User: A tryptophan on a strand of mouse mitochondrial cytochrome c oxidase subunit 5B marks the site where this three-helix minibinder sits. How do substitutions in the binder affect the complex?

Target: ASGGGVPTDEEQATGLEREIMIAAQKGLDPYNMLPPKAASGTKEDPNLVPSISNKRIVGCICEEDNCTVIWFWLHKGESQRCPNCGTHYKLVPHQMAH

Starting binder: GKKARKERLDRIVDTVEIVIYILNLELERTGSKRSVRRLFRRLKAIFIRMFGESPQALNILYFFYGLLMAQ

Advisor: All structures and outcomes here come from computation, not measurement. The binder's first helix lies along target strands bearing Ile57, Gly59, Trp71 and Trp73. Its second meets a target helix, and its third also reaches Trp71. Each variant is compared with the baseline, the best design so far.

User: What does N24Y do? Binder Asn24, in the first helix, only grazes target Ser53 and Lys55.

Advisor: It is predicted to be very harmful. The model cannot place this variant reliably, so there are no new contacts to read. A bulky ring may not fit so close to the target.

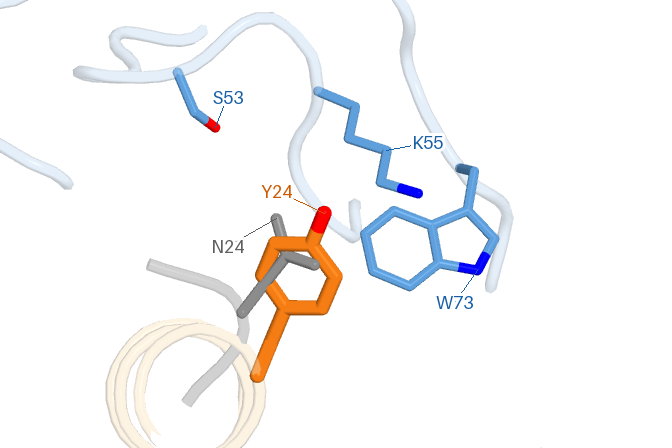
N24Y near target Ser53, Lys55 and Trp73, with the old side chain gray, the new one orange and target residues blue. Each close-up shows one of several predicted models, with close polar atoms joined by dashes; the discussion ignores those that don't recur across predictions.

User: And R42Y? In the second helix, binder Arg42 forms a salt bridge with target Glu17.

Advisor: This is predicted to be harmless, with no gain, so the baseline stays. The binder shifts and Tyr42 hydrogen-bonds to target Asp9 and Gln12, perhaps making up for the lost bridge.

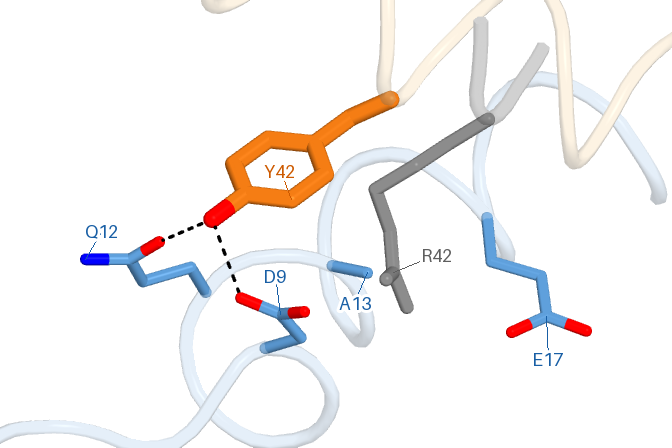
R42Y beside target Asp9, Gln12 and Glu17.

User: D14R reverses a charge in the first helix, where Asp14 rests against target Leu34. What follows?

Advisor: The variant is more likely to bind, by the model, and becomes the baseline. Arg14 hydrogen-bonds to the backbone of target Gly59. Arginine's longer reach and ability to donate hydrogen bonds probably suit this spot better than a short acid does.

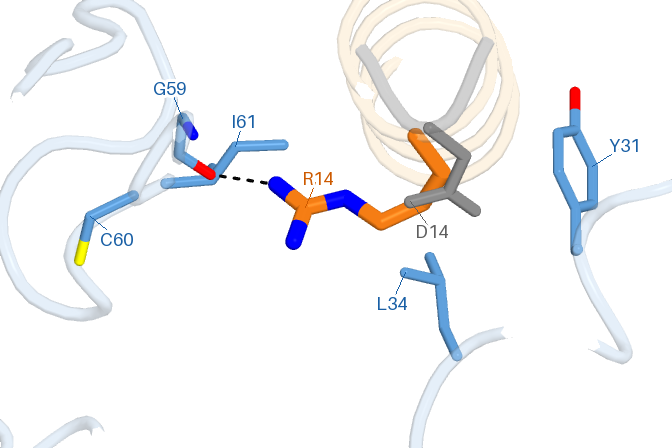
D14R with target Leu34, Gly59 and Ile61.

User: Binder Leu9, early in that helix, lies against target Ile61 and Val69. How does L9Y fare?

Advisor: It is predicted to destabilize the complex and is dropped. Tyr9 keeps target Val69 but trades Ile61 for Cys67. Leucine's compact, branched shape likely fits this hydrophobic patch better.

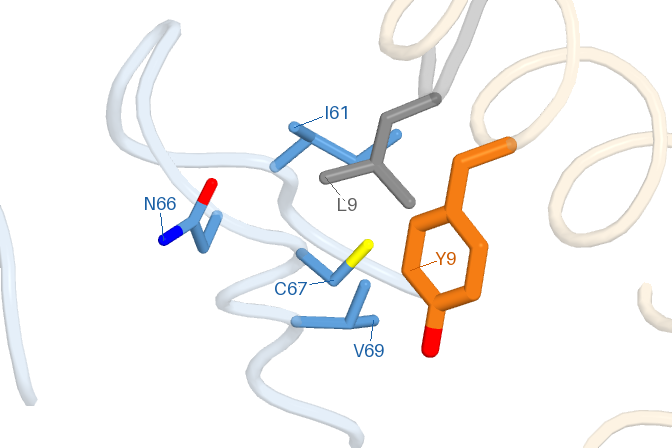
L9Y among target Ile61, Cys67 and Val69.

User: What about R11L? Binder Arg11, also in the first helix, has no lasting target contact.

Advisor: Predicted binding hardly changes, and the baseline stands. In a shifted pose, Leu11 meets target Gly27, Leu28 and Met33, while binder Arg14 loses its backbone hydrogen bond. The gains and losses may cancel.

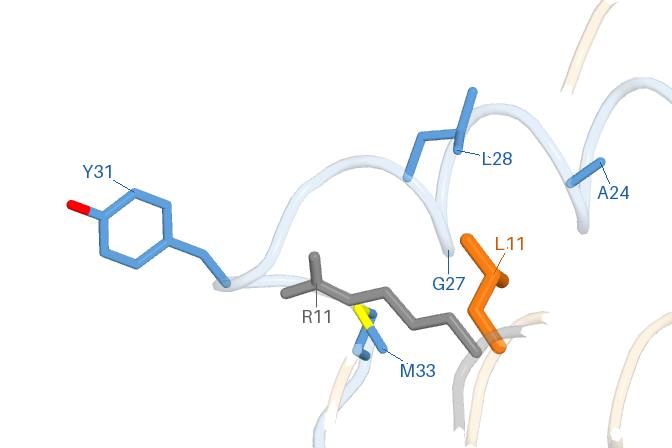
R11L near target Gly27, Leu28 and Met33.

User: Toward that helix's far end, Glu28 hydrogen-bonds to target Ser53. What happens with E28Y?

Advisor: By the model, this variant is less likely to bind, so Glu28 stays. Tyr28 finds no stable partner, and the binder moves, breaking the bond from its Arg14 to target Gly59. The ring seems a poor replacement for a carboxylate beside this polar loop.

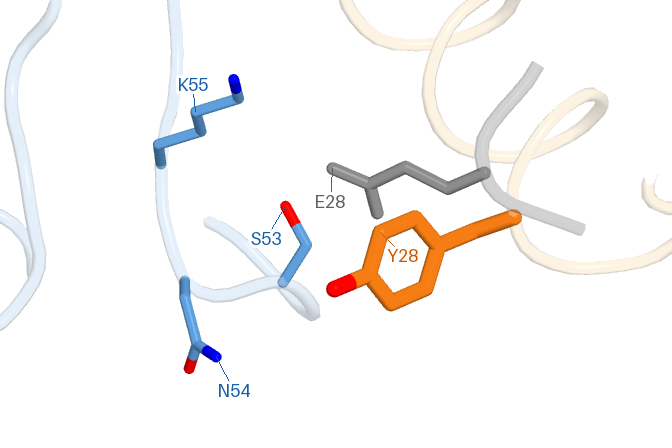
E28Y beside target Ser53, Asn54 and Lys55.

User: D10Y+I46Y alters the first and second helices. Asp10 touches target Ile61, and Ile46 touches target Ile20. What is the result?

Advisor: The pair is predicted to be harmless but no better, and is not kept. Tyr10 retains target Ile61, adds Pro36 and hydrogen-bonds to Glu63, while Tyr46 meets target Glu10, Glu17 and Met21. The shifted binder loses its Leu25 and Glu28 contacts, possibly offsetting those gains.

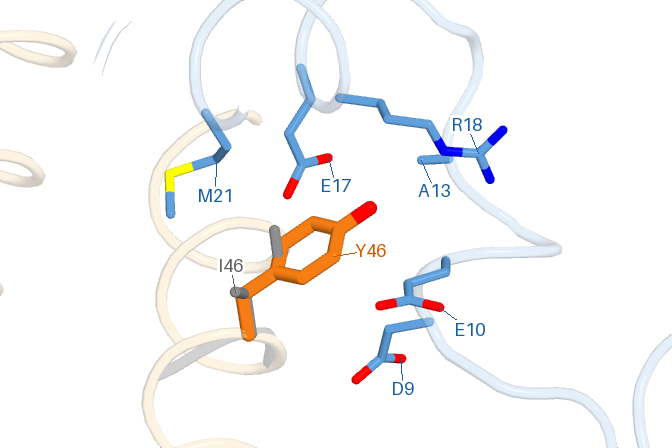
I46Y near target Glu10, Glu17 and Met21, with the old binder laid onto the new pose.

User: Binder Tyr21, in the first helix, sits against target Ser51 and Arg56 and hydrogen-bonds to the Ile52 backbone. What does Y21D do?

Advisor: It is predicted to be harmful and is set aside. Asp21 still reaches all these residues and even hydrogen-bonds to target Ser51, but the pose changes and binder Glu28 loses target Ser53. The ring's bulk may help seat the helix.

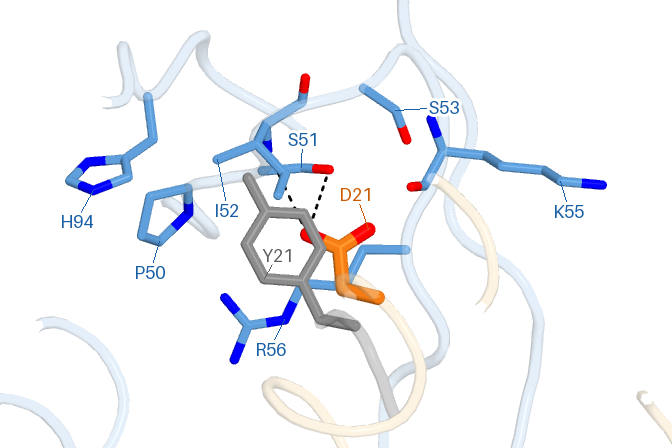
Y21D with target Ser51, Ile52 and Arg56.

User: And V19I? Val19, on the same helix, makes no persistent contact with the target.

Advisor: The variant is about as likely to bind, by the model, so the baseline holds. Ile19 also lacks a steady partner, which may be why the extra carbon matters little even though the pose shifts.

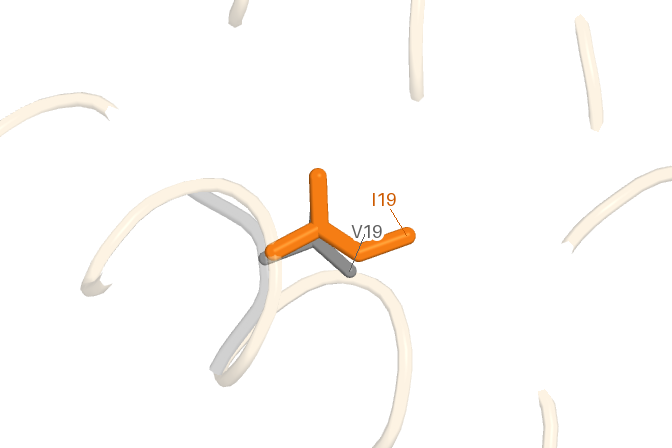
V19I, with no target residue close enough to be drawn.

User: What of E17W+I46L? Binder Glu17, midway along the first helix, contacts target Ile57, Val58 and Trp71 and hydrogen-bonds to the Gly59 backbone. Binder Ile46 touches target Ile20.

Advisor: Together they are predicted to destabilize the complex severely, and neither is kept. No trustworthy pose emerges. Tryptophan could crowd the target strand and cannot accept hydrogen bonds as glutamate does, but the two substitutions are not separated here.

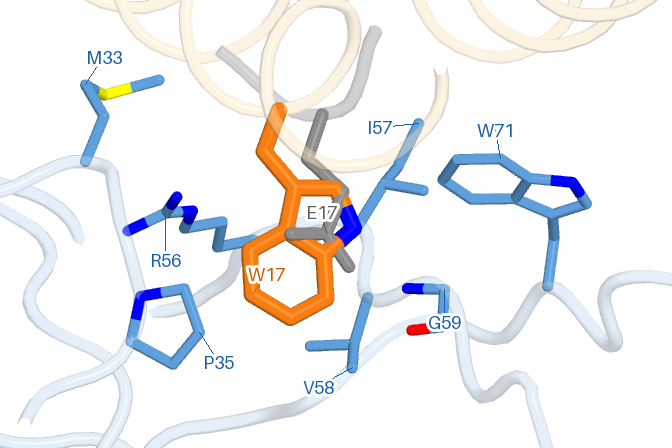
E17W near target Ile57, Val58, Gly59 and Trp71.

User: I18N+N24T changes two light contacts in the first helix: Ile18 brushes target Ile20 and Arg56, and Asn24 brushes target Lys55. How does it compare?

Advisor: This variant is less likely to bind, by the model, and is dropped. Asn18 hydrogen-bonds to target Arg56 and the Asn32 backbone, Thr24 has no regular partner, and binder Glu28 loses target Ser53 as the pose moves. The new polar bonds may not repay the cost of shedding water, though either substitution could be responsible.

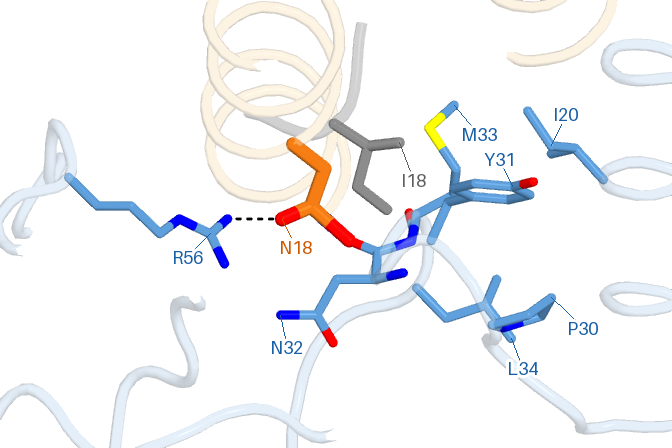
I18N among target Asn32, Met33 and Arg56.

User: How about V19I+I60A? Binder Val19 has no steady partner, while Ile60, in the third helix, leans on target Trp71.

Advisor: The pair is predicted to be slightly helpful and joins D14R in the baseline. Ile19 just reaches target Ile20, and Ala60 still touches Trp71. Since V19I alone makes little difference, the small gain probably comes from reduced bulk at position 60 or from the combination.

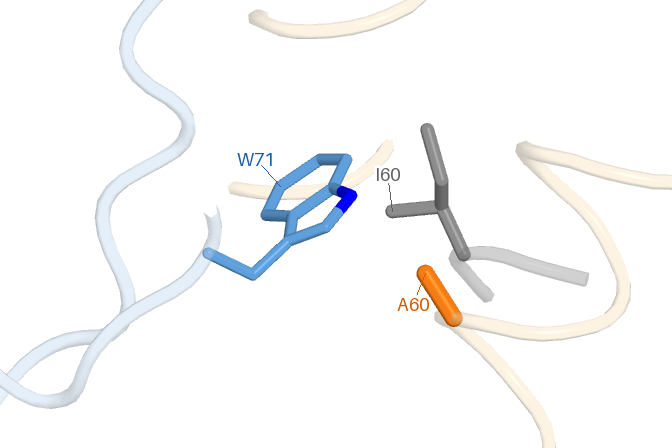
I60A beside target Trp71, with the old binder laid onto the new pose.

User: Binder Arg29, late in the first helix, hydrogen-bonds to target Gln12. What does R29Y change?

Advisor: It is predicted to be neutral and is not carried forward. With the binder repositioned, Tyr29 touches and hydrogen-bonds to target Asp9, apparently an even exchange of polar partners.

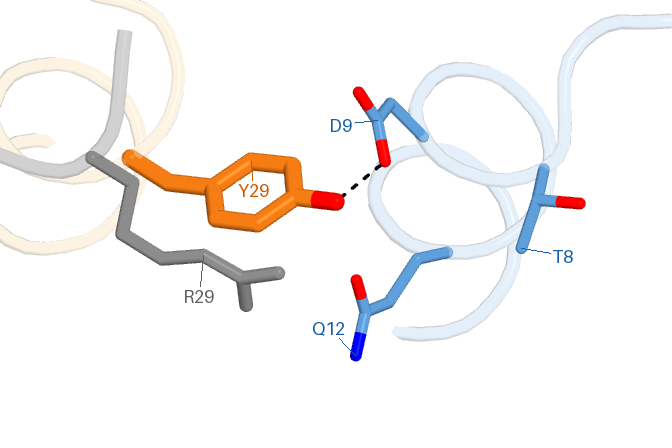
R29Y near target Thr8, Asp9 and Gln12.

User: And R38N+Q71W? Arg38, in the second helix, holds no target contact, and the binder's terminal Gln71 skims target Lys55.

Advisor: The combination is predicted to be harmful, leaving the baseline unchanged. Asn38 remains unengaged, while the new tryptophan lies against target Lys55 and Trp73. The binder shifts, and its Val13, Ile46 and Ala60 lose contacts. A large terminal ring might lever it out of place, but position 38 could also contribute.

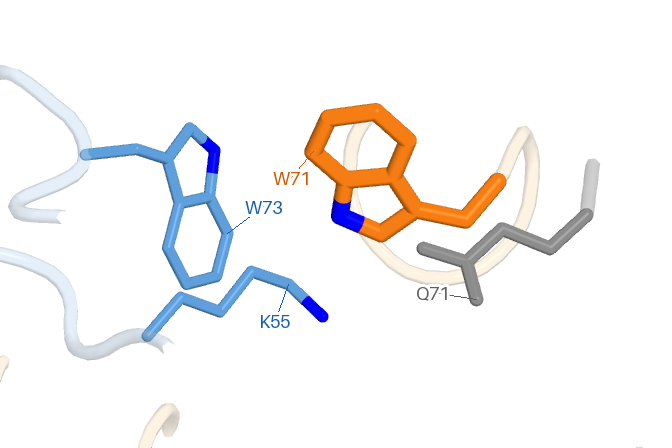
Q71W with target Lys55 and Trp73.

User: In the third helix, Phe64 presses on target Ile57 and Trp71. What comes of F64A?

Advisor: It is predicted to stabilize the complex and enters the baseline. Ala64 keeps only target Trp71, but binder Glu17 and Phe63 now meet that ring too, and binder Asn24 reaches target Trp73. Although some other contacts are lost, removing bulk plausibly lets neighbouring side chains settle around the tryptophans.

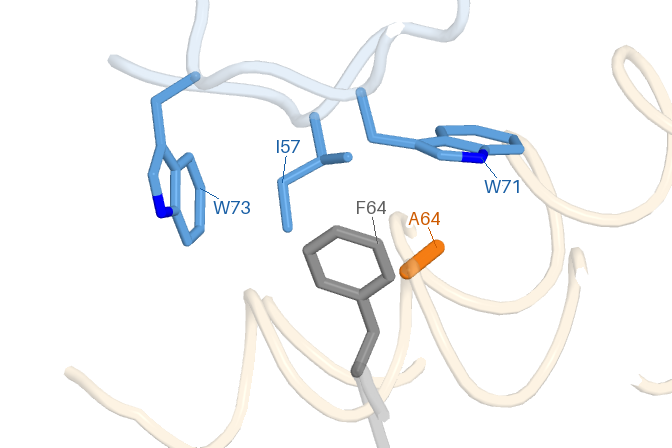
F64A beside target Ile57, Trp71 and Trp73.

User: Lys6, near the start of the first helix, lightly touches target Asn66. What about K6R?

Advisor: The substitution is predicted to be harmless, without enough benefit to keep. Arg6 meets target Ile61, forms a salt bridge with Glu63 and hydrogen-bonds to Asn66. These added contacts do not explain the flat result.

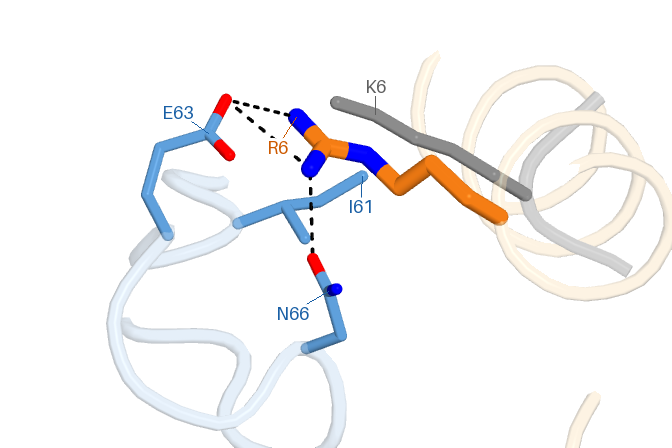
K6R with target Ile61, Glu63 and Asn66.

User: Binder Glu17 now touches target Val58 and Trp71 and still bonds to the Gly59 backbone. How does E17Y do?

Advisor: The model makes this variant less likely to bind, so glutamate stays. Tyr17 preserves those contacts and adds target Pro35, yet binder Leu9 loses target Val69, and binder Val13 loses Gly59 and Trp71. The ring probably pries the neighbouring hydrophobic residues off the strands.

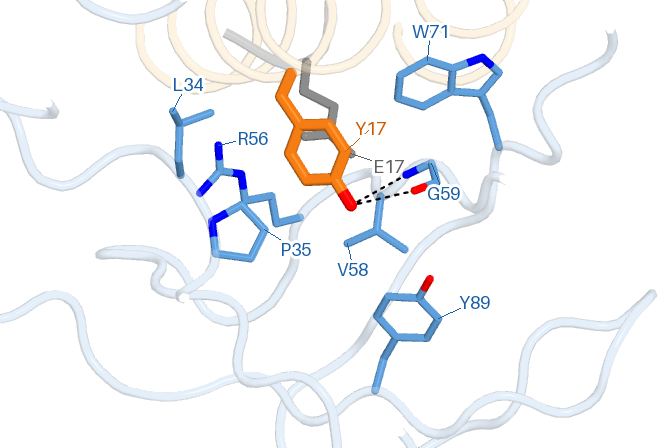
E17Y among target Pro35, Val58, Gly59 and Trp71.

User: What happens with Y21E+N24T? Binder Tyr21 engages target Ser51, Arg56 and the Ile52 backbone, and binder Asn24 rests on target Trp73.

Advisor: This pair is predicted to destabilize the complex and is not adopted. Thr24 keeps Trp73, while Glu21 touches target Met33 and Arg56 without the backbone bond. The pose shifts, and binder Glu28 again loses target Ser53. The resemblance to Y21D points toward the missing ring, though N24T may share the blame.

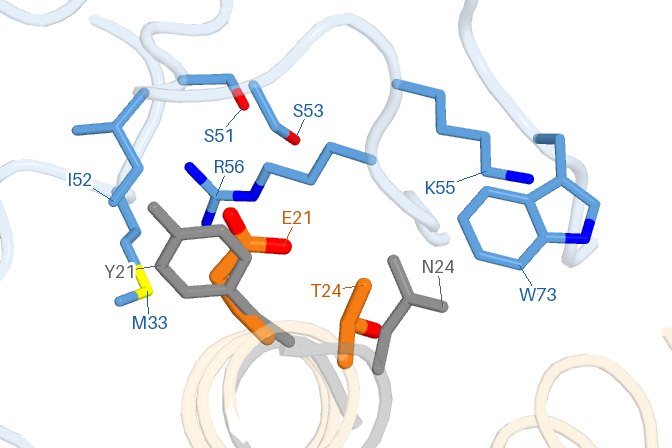
Y21E+N24T near target Met33, Ser51, Ile52, Arg56 and Trp73.

User: Which design is best overall?

Advisor: The one carrying D14R+V19I+I60A+F64A. By the model, it is far more likely to bind than the starting binder, and its interface is predicted with confidence.

Its sequence: GKKARKERLDRIVRTVEIIIYILNLELERTGSKRSVRRLFRRLKAIFIRMFGESPQALNALYFAYGLLMAQ

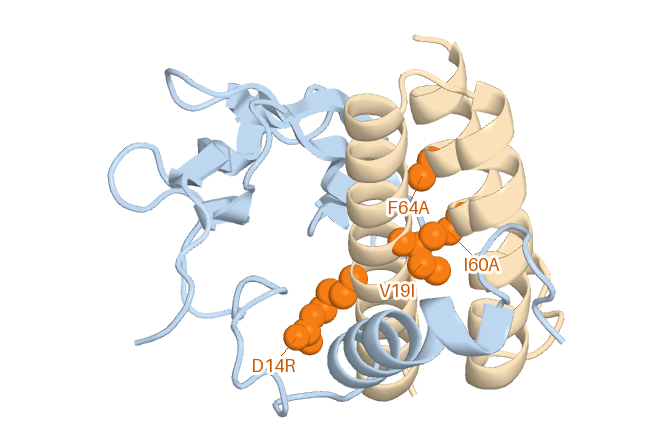
The whole final complex, with the target pale blue, the binder pale orange and the side chains that differ from the start as orange spheres.

User: So what does this target want from a binder?

Advisor: The predictions favor a first helix seated closely along the target's strands. Aliphatic binder residues Leu9, Val13 and Val16 cover the patch formed by target Ile61, Val69 and Trp71. Binder Glu17 and Tyr21 hydrogen-bond to the target backbone at Gly59 and Ile52, and binder Glu28 reaches target Ser53. Arginine is preferred over aspartate at binder position 14, although its bond to Gly59 comes and goes, and in the final design it rests on target Leu34.

On one flank, hydrophobic binder residues Ile19, Ile22, Ile46 and Met50 meet the target's helix. On the other, the predictions favor alanine at binder position 64, and more tentatively at 60, leaving binder Phe63, Leu67 and Leu68 to cover target Trp71 and Trp73.

They disfavor large aromatic side chains at binder positions 9, 17, 24 and 28, and an acid in place of Tyr21. New contacts from binder positions 6, 11, 29 and 42 bring little predicted gain, so added contacts seem to matter less than preserving the close fit along the strands.